User: The target is a bacterial DUF1667 domain-containing protein, and the binder is a nanobody. Where do they meet?

Target sequence: MEDGNVIIKGEVCKRGKEYLKQEFLEPKRILTSTVVVEQSRSKRLPVRTRTGIPKREIFRAMDELSKVKVQPPIKIGDVIIPNFLGTGVDLLASDDIRD

Starting nanobody: DVQLVESGGGLVQAGGSLRVSCAASGRSISSYNMGWFRQAPGKEREFVAAISSRDGRTYYADSVKGRFTISRDSAKNTVYLQMNSLKPEDTAVYYCAAGGPYITGGRMSERFAGYWGQGTQVTVSS

Computed backbone of the complex, before any changes:
């Protein structure tokens, strides 16, 4: 299998690897949660991901969000964290907090 | 997408000065907190400096206060780190990072920086 494996490692392995990645893609879910708000009467800001992130990331994402703190003013749609956790998906404010 | 490219690193004698630059493309840096981090061999990457997108305030690690200055030029979509009075312990790879518009505790969190450059080496000889 040396010659076939070498070619597979080159061109075909790369294509086969892409196919296998597609076959093992986990479902994606929009994450909704809250983050701490400092210097405001509102204590928590609702946040959501712009689009779905892999389901396998949800528990890690919730853990990381417990460490996030923001300050007003905040407008709905503001990007709180771009490219959240390397997912390629931004984390957004789901509500306004003026002060 | 934001792409960040650092430049301006090099070899400099202790006591000298050097300015590193971070050119951004894709989106305006005015929407992001911009920061510099550094990593010396065998050490964890550490916060150096940040400039807030909200009000332009600057923040520095204690080890560099009074010696380093972060600034930005929105027209050139570029962030700078002016490093004066350099010491051998400043030797590291310097990384530019872009994160959300919020800074907590006087520093930009590495954990939530969304975009990183490839780094530029700064070497300070004794």
């Amino acid at each position: 299998m040396e010659d076939g494996n070498v070619i597979i490692k080159g061109e075909v392995c790369k294509r086969g690897k892409e196919y296998l990645k597609q076959e093992f893609l986990e479902p994606k879910r929009i994450l909704t949660s809250t983050v701490v708000v400092e210097q405001s009467r509102s204590k928590r800001l609702p946040v959501r991901t712009r689009t779905g992130i892999p389901k396998r990331e949800i528990f890690r994402a919730m853990d990381e969000l417990s460490k996030v703190k923001v300050q007003p003013p905040i407008k709905i749609g503001d990007v709180i964290i771009p490219n959240f956790l390397g997912t390629g998906v931004d984390l957004l404010a789901s509500d306004d907090i003026r002060d | 997408d934001v792409q960040l490219v650092e430049s301006g690193g090099g070899l400099v004698q202790a006591g000298g000065s050097l300015r590193v630059s971070c050119a951004a493309s894709g989106r305006s840096i005015s929407s992001y907190n911009m920061g510099w981090f550094r990593q010396a061999p065998g050490k964890e990457r550490e916060f150096v400096a940040a400039i807030s997108s909200r009000d332009g305030r600057t923040y520095y690690a204690d080890s560099v206060k009074g010696r380093f200055t972060i600034s930005r030029d929105s027209a050139k979509n570029t962030v700078y780190l002016q490093m004066n009075s350099l010491k051998p312990e400043d030797t590291a790879v310097y990384y530019c990072a872009a994160g959300g518009p919020y800074i907590t505790g006087g520093r930009m969190s590495e954990r939530f920086a969304g975009y990183w450059g490839q780094g530029t080496q700064v070497t300070v000889s004794s």

Model: The site is mostly loops, including target residues Val68 to Gln71, Pro73, Ile74 and Asp78 to Asn83, with Glu64 and Lys67 contributed by a helix. The nanobody approaches mainly through CDR3, helped by Tyr32 in CDR1 and Arg54 in CDR2. Numbering runs sequentially along each chain, with no antibody scheme. The structures, and every verdict on whether a swap strengthens, weakens or preserves binding, are computed rather than measured.

User: What happens on changing the nanobody's tyrosine 115 to arginine?

Model: Tyr115, in CDR3, rests against the target's Pro82 and Asn83. The swap is computed to be unfavorable, so the starting sequence remains the working design. No reliable binding pose emerges. A flexible, charged chain probably substitutes poorly for a flat ring lying against proline.

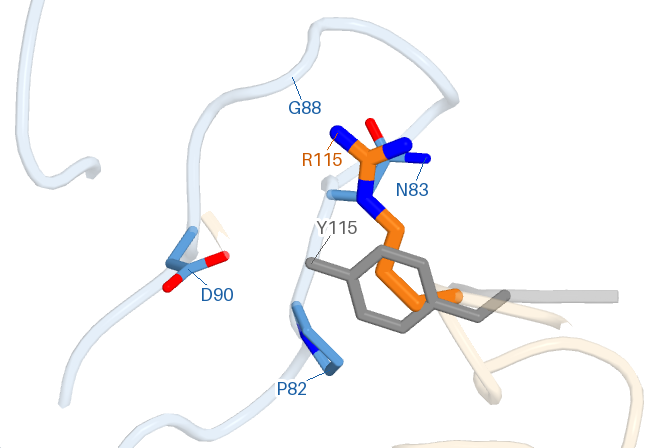
Tyrosine 115 to arginine, with the old side chain gray, the new one orange, and target Pro82, Asn83, Gly88 and Asp90 blue. Only one of the repeated predictions is pictured each time, with dashes for its possible hydrogen bonds; only those that persist from model to model count as bonds in the text.

User: What about glycine 100 to leucine?

Model: Gly100 in CDR3 only grazes target Val79, Ile80 and Pro82. This step is computed to be unfavorable and is dropped. The nanobody's placement becomes uncertain, perhaps because leucine needs more room than this spot offers.

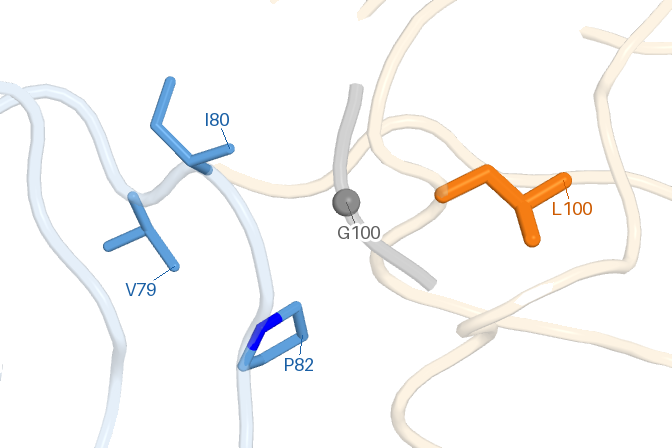
Glycine 100 to leucine, beside target Val79, Ile80 and Pro82.

User: And threonine 104 to asparagine?

Model: Thr104, also in CDR3, brushes the target's Glu38 and Lys69. The computed effect is neutral, and threonine stays. Asn104 makes no lasting contact, suggesting that the position contributes little at this stage. Elsewhere, binder Tyr32 gains a hydrogen bond to target Asp90 and binder Arg54 meets target Lys75, without net benefit.

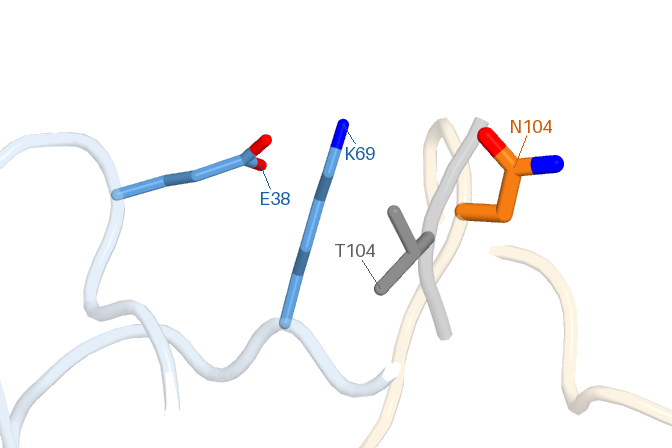
Threonine 104 to asparagine, with target Glu38 and Lys69.

User: How does tyrosine 115 to alanine fare?

Model: This removes the ring lying against target Pro82 and Asn83. It is computed to be unfavorable, so Tyr115 stays. The complex has no dependable pose. Since both a small side chain and a long charged one do worse, the ring's packing is likely what matters.

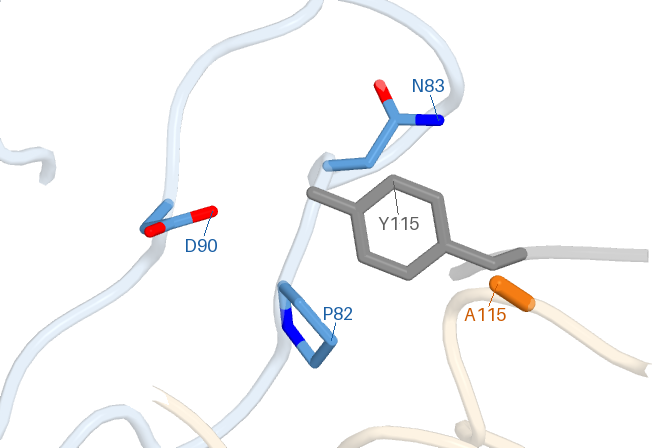
Tyrosine 115 to alanine, near target Pro82, Asn83 and Asp90.

User: What does tyrosine 102 to asparagine do?

Model: Tyr102 in CDR3 covers a hydrophobic patch formed by target Val70, Ile74 and Ile80. Predicted binding is about the same, and the swap is not kept. Asn102 still touches Val70 and hydrogen-bonds to the backbone of target Lys69. Binder Arg27 and Arg54 gain packing with target Arg50 and Pro73, respectively, and binder Tyr32 bonds to target Asp90. These gains may offset the lost ring.

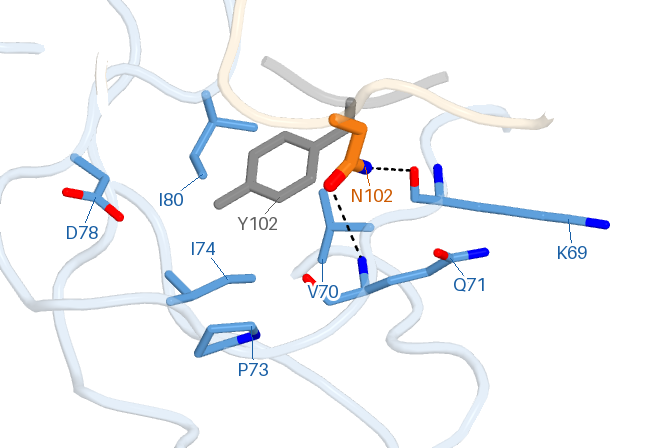
Tyrosine 102 to asparagine, among target Lys69, Val70, Ile74 and Ile80.

User: And glycine 114 to arginine?

Model: The backbone of Gly114 in CDR3 hydrogen-bonds to target Asn83. Arginine is computed to be unfavorable here and is set aside. No convincing pose remains. A side chain may crowd the close approach that the backbone bond requires.

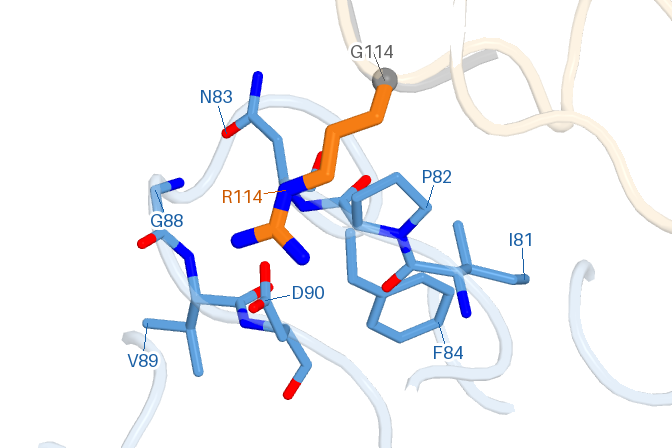
Glycine 114 to arginine, overlaid on the earlier design's pose near target Ile81, Pro82, Asn83 and Asp90.

User: What comes of glycine 100 to proline?

Model: Gly100 has just its faint contact with target Val79, Ile80 and Pro82. The step is computed to be neutral, leaving the working design unchanged. Pro100 nestles against Pro82, while binder Tyr32 and Tyr115 both gain hydrogen bonds to target Asp90. Proline's compact ring apparently fits where the longer leucine does not.

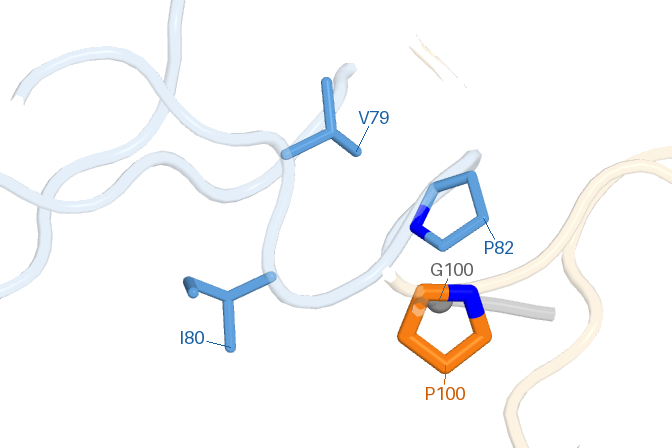
Glycine 100 to proline, facing target Val79, Ile80 and Pro82.

User: How about glycine 114 to lysine?

Model: This replaces the glycine whose backbone bonds to target Asn83. The result is computed to be unfavorable, and glycine stays. As with arginine, the nanobody cannot be placed reliably. Either bulk or positive charge could be responsible.

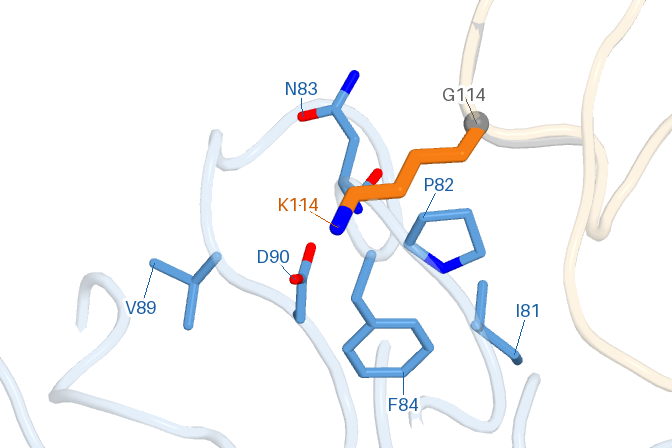
Glycine 114 to lysine, overlaid on the earlier design's pose near target Pro82, Asn83 and Phe84.

User: What if one step combines glycine 100 to arginine, threonine 104 to isoleucine and glycine 114 to aspartate?

Model: Gly100 skims target Val79, Ile80 and Pro82, Thr104 skims target Glu38 and Lys69, and Gly114 bonds to target Asn83. Together the swaps are computed to be unfavorable, and none is kept. There is no trustworthy pose. Replacing two glycines could crowd CDR3, but no single swap can be blamed.

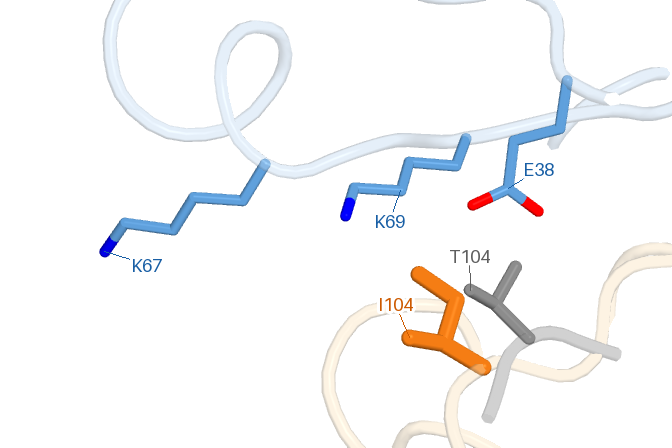
Threonine 104 to isoleucine, overlaid on the earlier design's pose with target Glu38, Lys67 and Lys69.

User: And tyrosine 32 to leucine?

Model: Tyr32 in CDR1 leans on target Pro82. Computed binding holds steady, and tyrosine remains. Leu32 packs against the same proline, so an aliphatic side chain seems able to do the ring's job here.

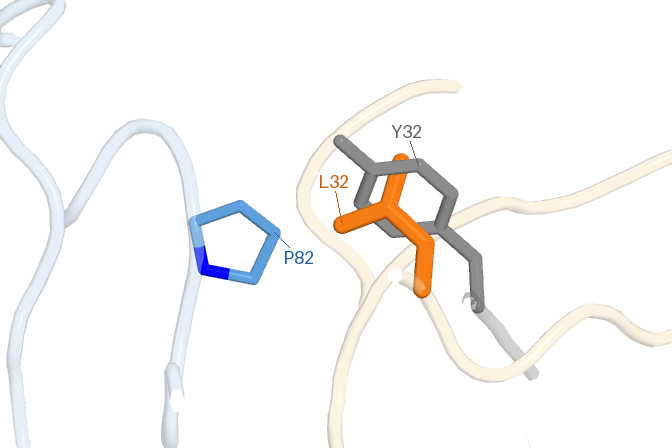
Tyrosine 32 to leucine, beside target Pro82.

User: What about glycine 114 to tyrosine?

Model: Gly114 supplies the backbone bond to target Asn83. The swap is computed to be unfavorable and is discarded. Again the pose is uncertain. Because tyrosine is uncharged, the shared problem is more likely bulk, or the loss of a backbone shape that glycine adopts easily.

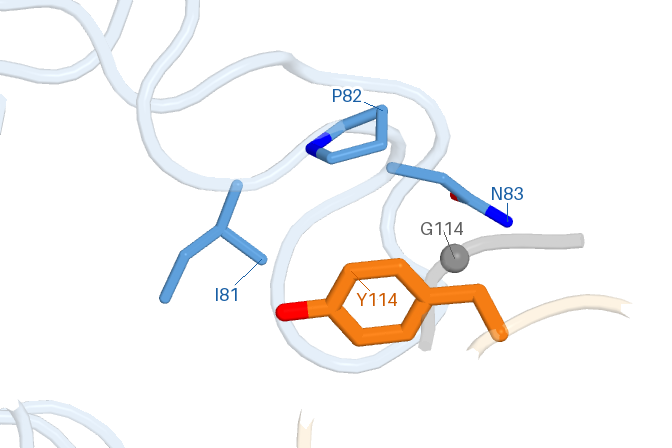
Glycine 114 to tyrosine, with target Ile81, Pro82 and Asn83.

User: How does alanine 113 to valine turn out?

Model: Ala113 in CDR3 has no consistent contact with the target. Valine is computed to be favorable and enters the working design. It has no steady contact either, but binder Arg111 now packs against target Val68, and binder Phe112 against target Val70. The branched side chain may help indirectly, by restricting the loop and positioning its neighbors.

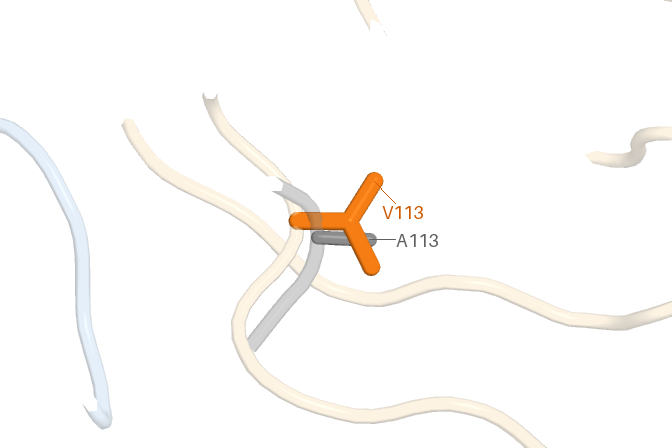
Alanine 113 to valine, with no target residue near enough to draw.

User: And arginine 54 to leucine?

Model: From CDR2, Arg54 hydrogen-bonds to the backbone of target Pro73. Against the new working design, this is computed to be unfavorable, so arginine stays. Leu54 makes no lasting contact, probably because it is shorter and its side chain cannot donate a hydrogen bond.

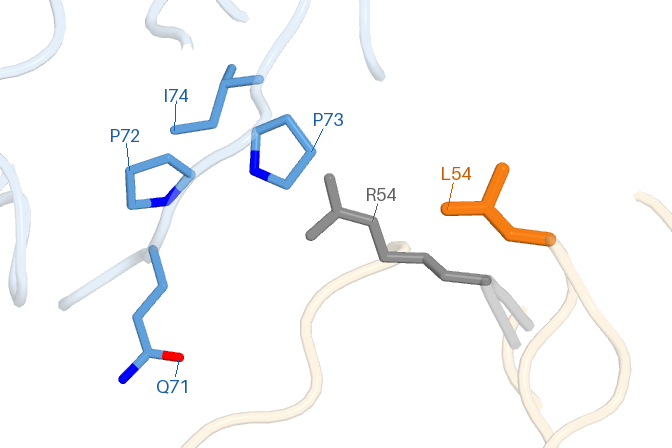
Arginine 54 to leucine, near target Gln71, Pro72, Pro73 and Ile74.

User: What does glycine 99 to alanine do?

Model: Gly99 in CDR3 lies just within reach of target Pro82. The swap is computed to be neutral and is not adopted. Ala99 touches that proline just as lightly, so the added methyl group appears neither to clash nor to add useful packing.

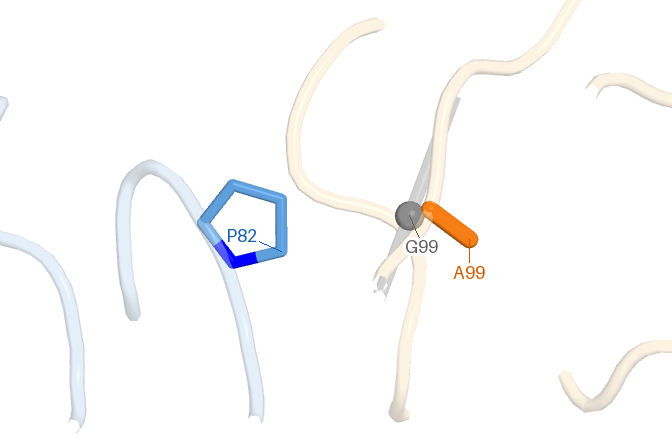
Glycine 99 to alanine, next to target Pro82.

User: What about tyrosine 32 to valine, alanine 98 to valine and arginine 111 to lysine together?

Model: Tyr32 rests on target Pro82, which Ala98 in CDR3 only grazes. Arg111 forms a salt bridge with target Glu64 and packs against target Val68 and the like-charged Lys67. Overall the step is computed to be neutral, and it is not carried forward.

The pose shifts. Val32 loses Pro82 while Val98 packs against it, and Lys111 lies against Glu64, keeping the salt bridge and staying near Lys67. Binder Pro101 gains target Val68 and Ile81, binder Phe112 trades target Val70 for Glu64, and binder Tyr102 loses target Ile74 and Ile80. The gains and losses plausibly cancel.

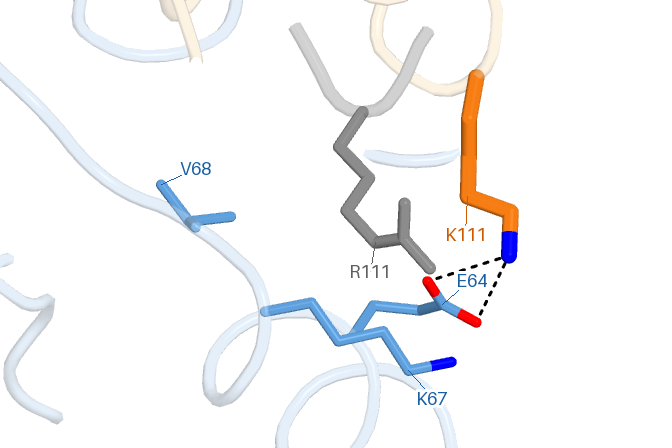
Arginine 111 to lysine, with target Glu64, Lys67 and Val68.

User: And tyrosine 102 to glutamine?

Model: In the working design, Tyr102 still covers target Val70, Ile74 and Ile80. This swap is computed to be strongly favorable and is kept. Gln102 retains the Val70 contact and hydrogen-bonds to the backbone of target Gln71. Binder Phe112 picks up target Ile80, while binder Arg111 loses target Val68. Glutamine is one methylene longer than asparagine, which was neutral, and may place its amide better. However, asparagine was assessed without Val113, so length may not be the whole explanation.

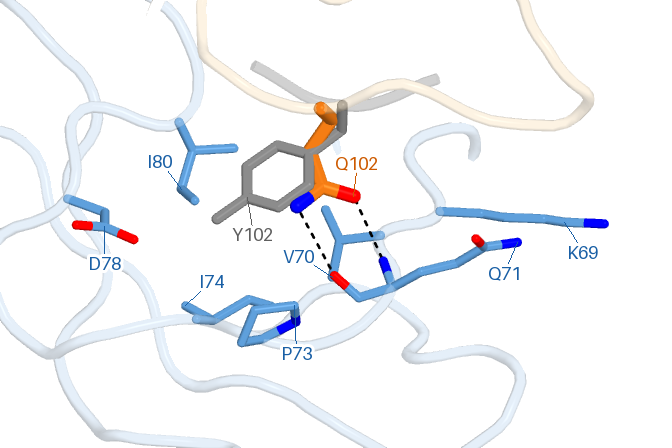
Tyrosine 102 to glutamine, among target Val70, Gln71, Ile74 and Ile80.

User: What happens with arginine 54 to serine, phenylalanine 112 to serine and tyrosine 115 to lysine?

Model: Arg54 now has a salt bridge to target Asp78 as well as its bond to the Pro73 backbone. Phe112 sits against target Val68, Val70 and Ile80, and Tyr115 against target Asn83. The combination is computed to be strongly unfavorable and is rejected. No credible pose is found. Losing a charged anchor and two rings at once probably removes too much, though their shares cannot be separated.

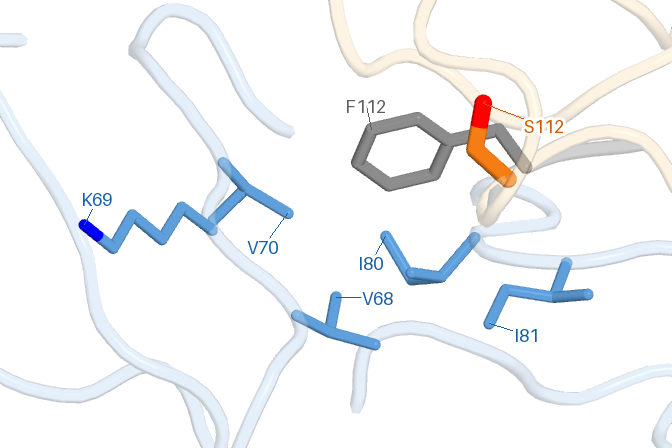
Phenylalanine 112 to serine, near target Val68, Val70, Ile80 and Ile81.

User: How about asparagine 33 to threonine, proline 101 to glycine and phenylalanine 112 to isoleucine?

Model: Asn33 in CDR1 has no stable target contact. In CDR3, Pro101 brushes target Val79 and Ile80, and Phe112 packs against target Val68, Val70 and Ile80. The step is computed to be favorable, and all three swaps join the working design.

Gly101 forms a backbone-to-backbone hydrogen bond with target Val79, and binder Thr104 now meets target Val70. Thr33 has no steady contact, and Ile112 only grazes target Ile80, Ile81 and Pro82. Glycine offers flexibility and a backbone NH that proline lacks, which could explain the new bond, but the gain belongs to the three swaps as a group.

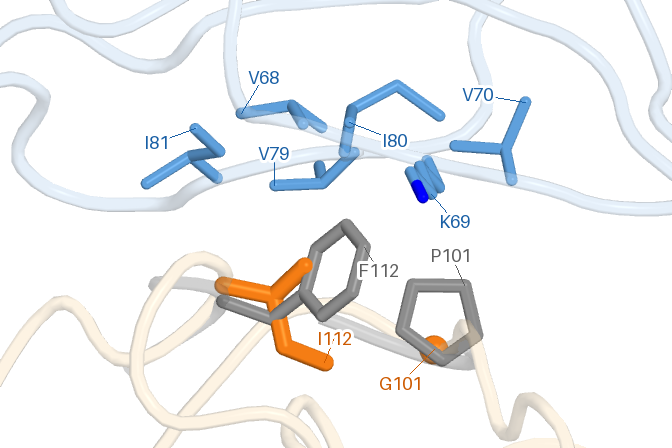
Phenylalanine 112 to isoleucine and proline 101 to glycine, with target Val68, Val70, Val79, Ile80 and Ile81.

User: And isoleucine 112 to valine?

Model: Ile112 lightly touches target Ile80, Ile81 and Pro82. Predicted binding is essentially unchanged, so isoleucine stays. Val112 makes the same faint contacts, suggesting that the extra carbon does little.

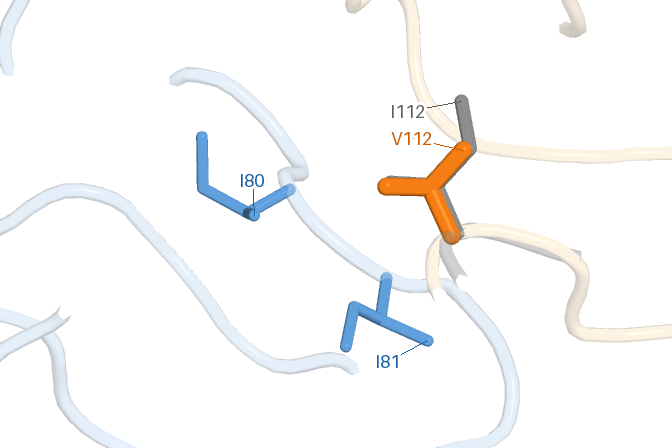
Isoleucine 112 to valine, beside target Ile80 and Ile81.

User: Which design is best overall?

Model: It is the working design, which carries alanine 113 to valine, tyrosine 102 to glutamine, asparagine 33 to threonine, proline 101 to glycine and phenylalanine 112 to isoleucine. It is computed to be far more favorable than the start, and its interface is predicted with confidence.

Final nanobody: DVQLVESGGGLVQAGGSLRVSCAASGRSISSYTMGWFRQAPGKEREFVAAISSRDGRTYYADSVKGRFTISRDSAKNTVYLQMNSLKPEDTAVYYCAAGGGQITGGRMSERIVGYWGQGTQVTVSS

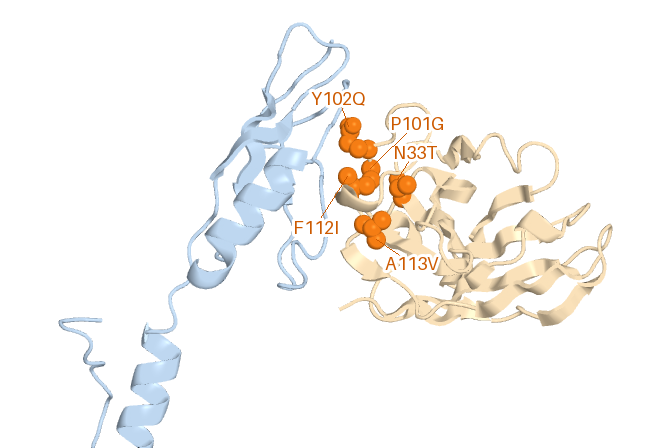
The whole final complex, with the target pale blue, the nanobody pale orange and side chains that differ from the start as orange spheres.

User: So what does this target want from a binder?

Model: The predictions favor hydrogen bonds to the exposed backbone of its loops, supported by modest packing. Binder Gln102 reaches the backbone of target Gln71, binder Gly101 pairs with that of target Val79, and binder Arg54 bonds to that of target Pro73. Long positive side chains suit the site's acidic residues, with binder Arg54 bridging to target Asp78 and binder Arg111 to target Glu64.

Around target Pro82 and Asn83, the favored binder has glycine at 114, tyrosine at 115 and a side chain able to pack at 32, where leucine also serves. Valine at 113 seems to support the loop indirectly, and binder Thr104 comes to rest on target Val70 and Gln71. In that final setting, either isoleucine or valine suffices at binder position 112.

The predictions argue against giving the binder bulky residues at 114, long side chains at 100, alanine or arginine at 115, or leucine in place of Arg54. They also caution against assuming that a hydrophobic patch needs a large ring: at binder position 102, a glutamine that both packs and bonds to the backbone is computed to do much better.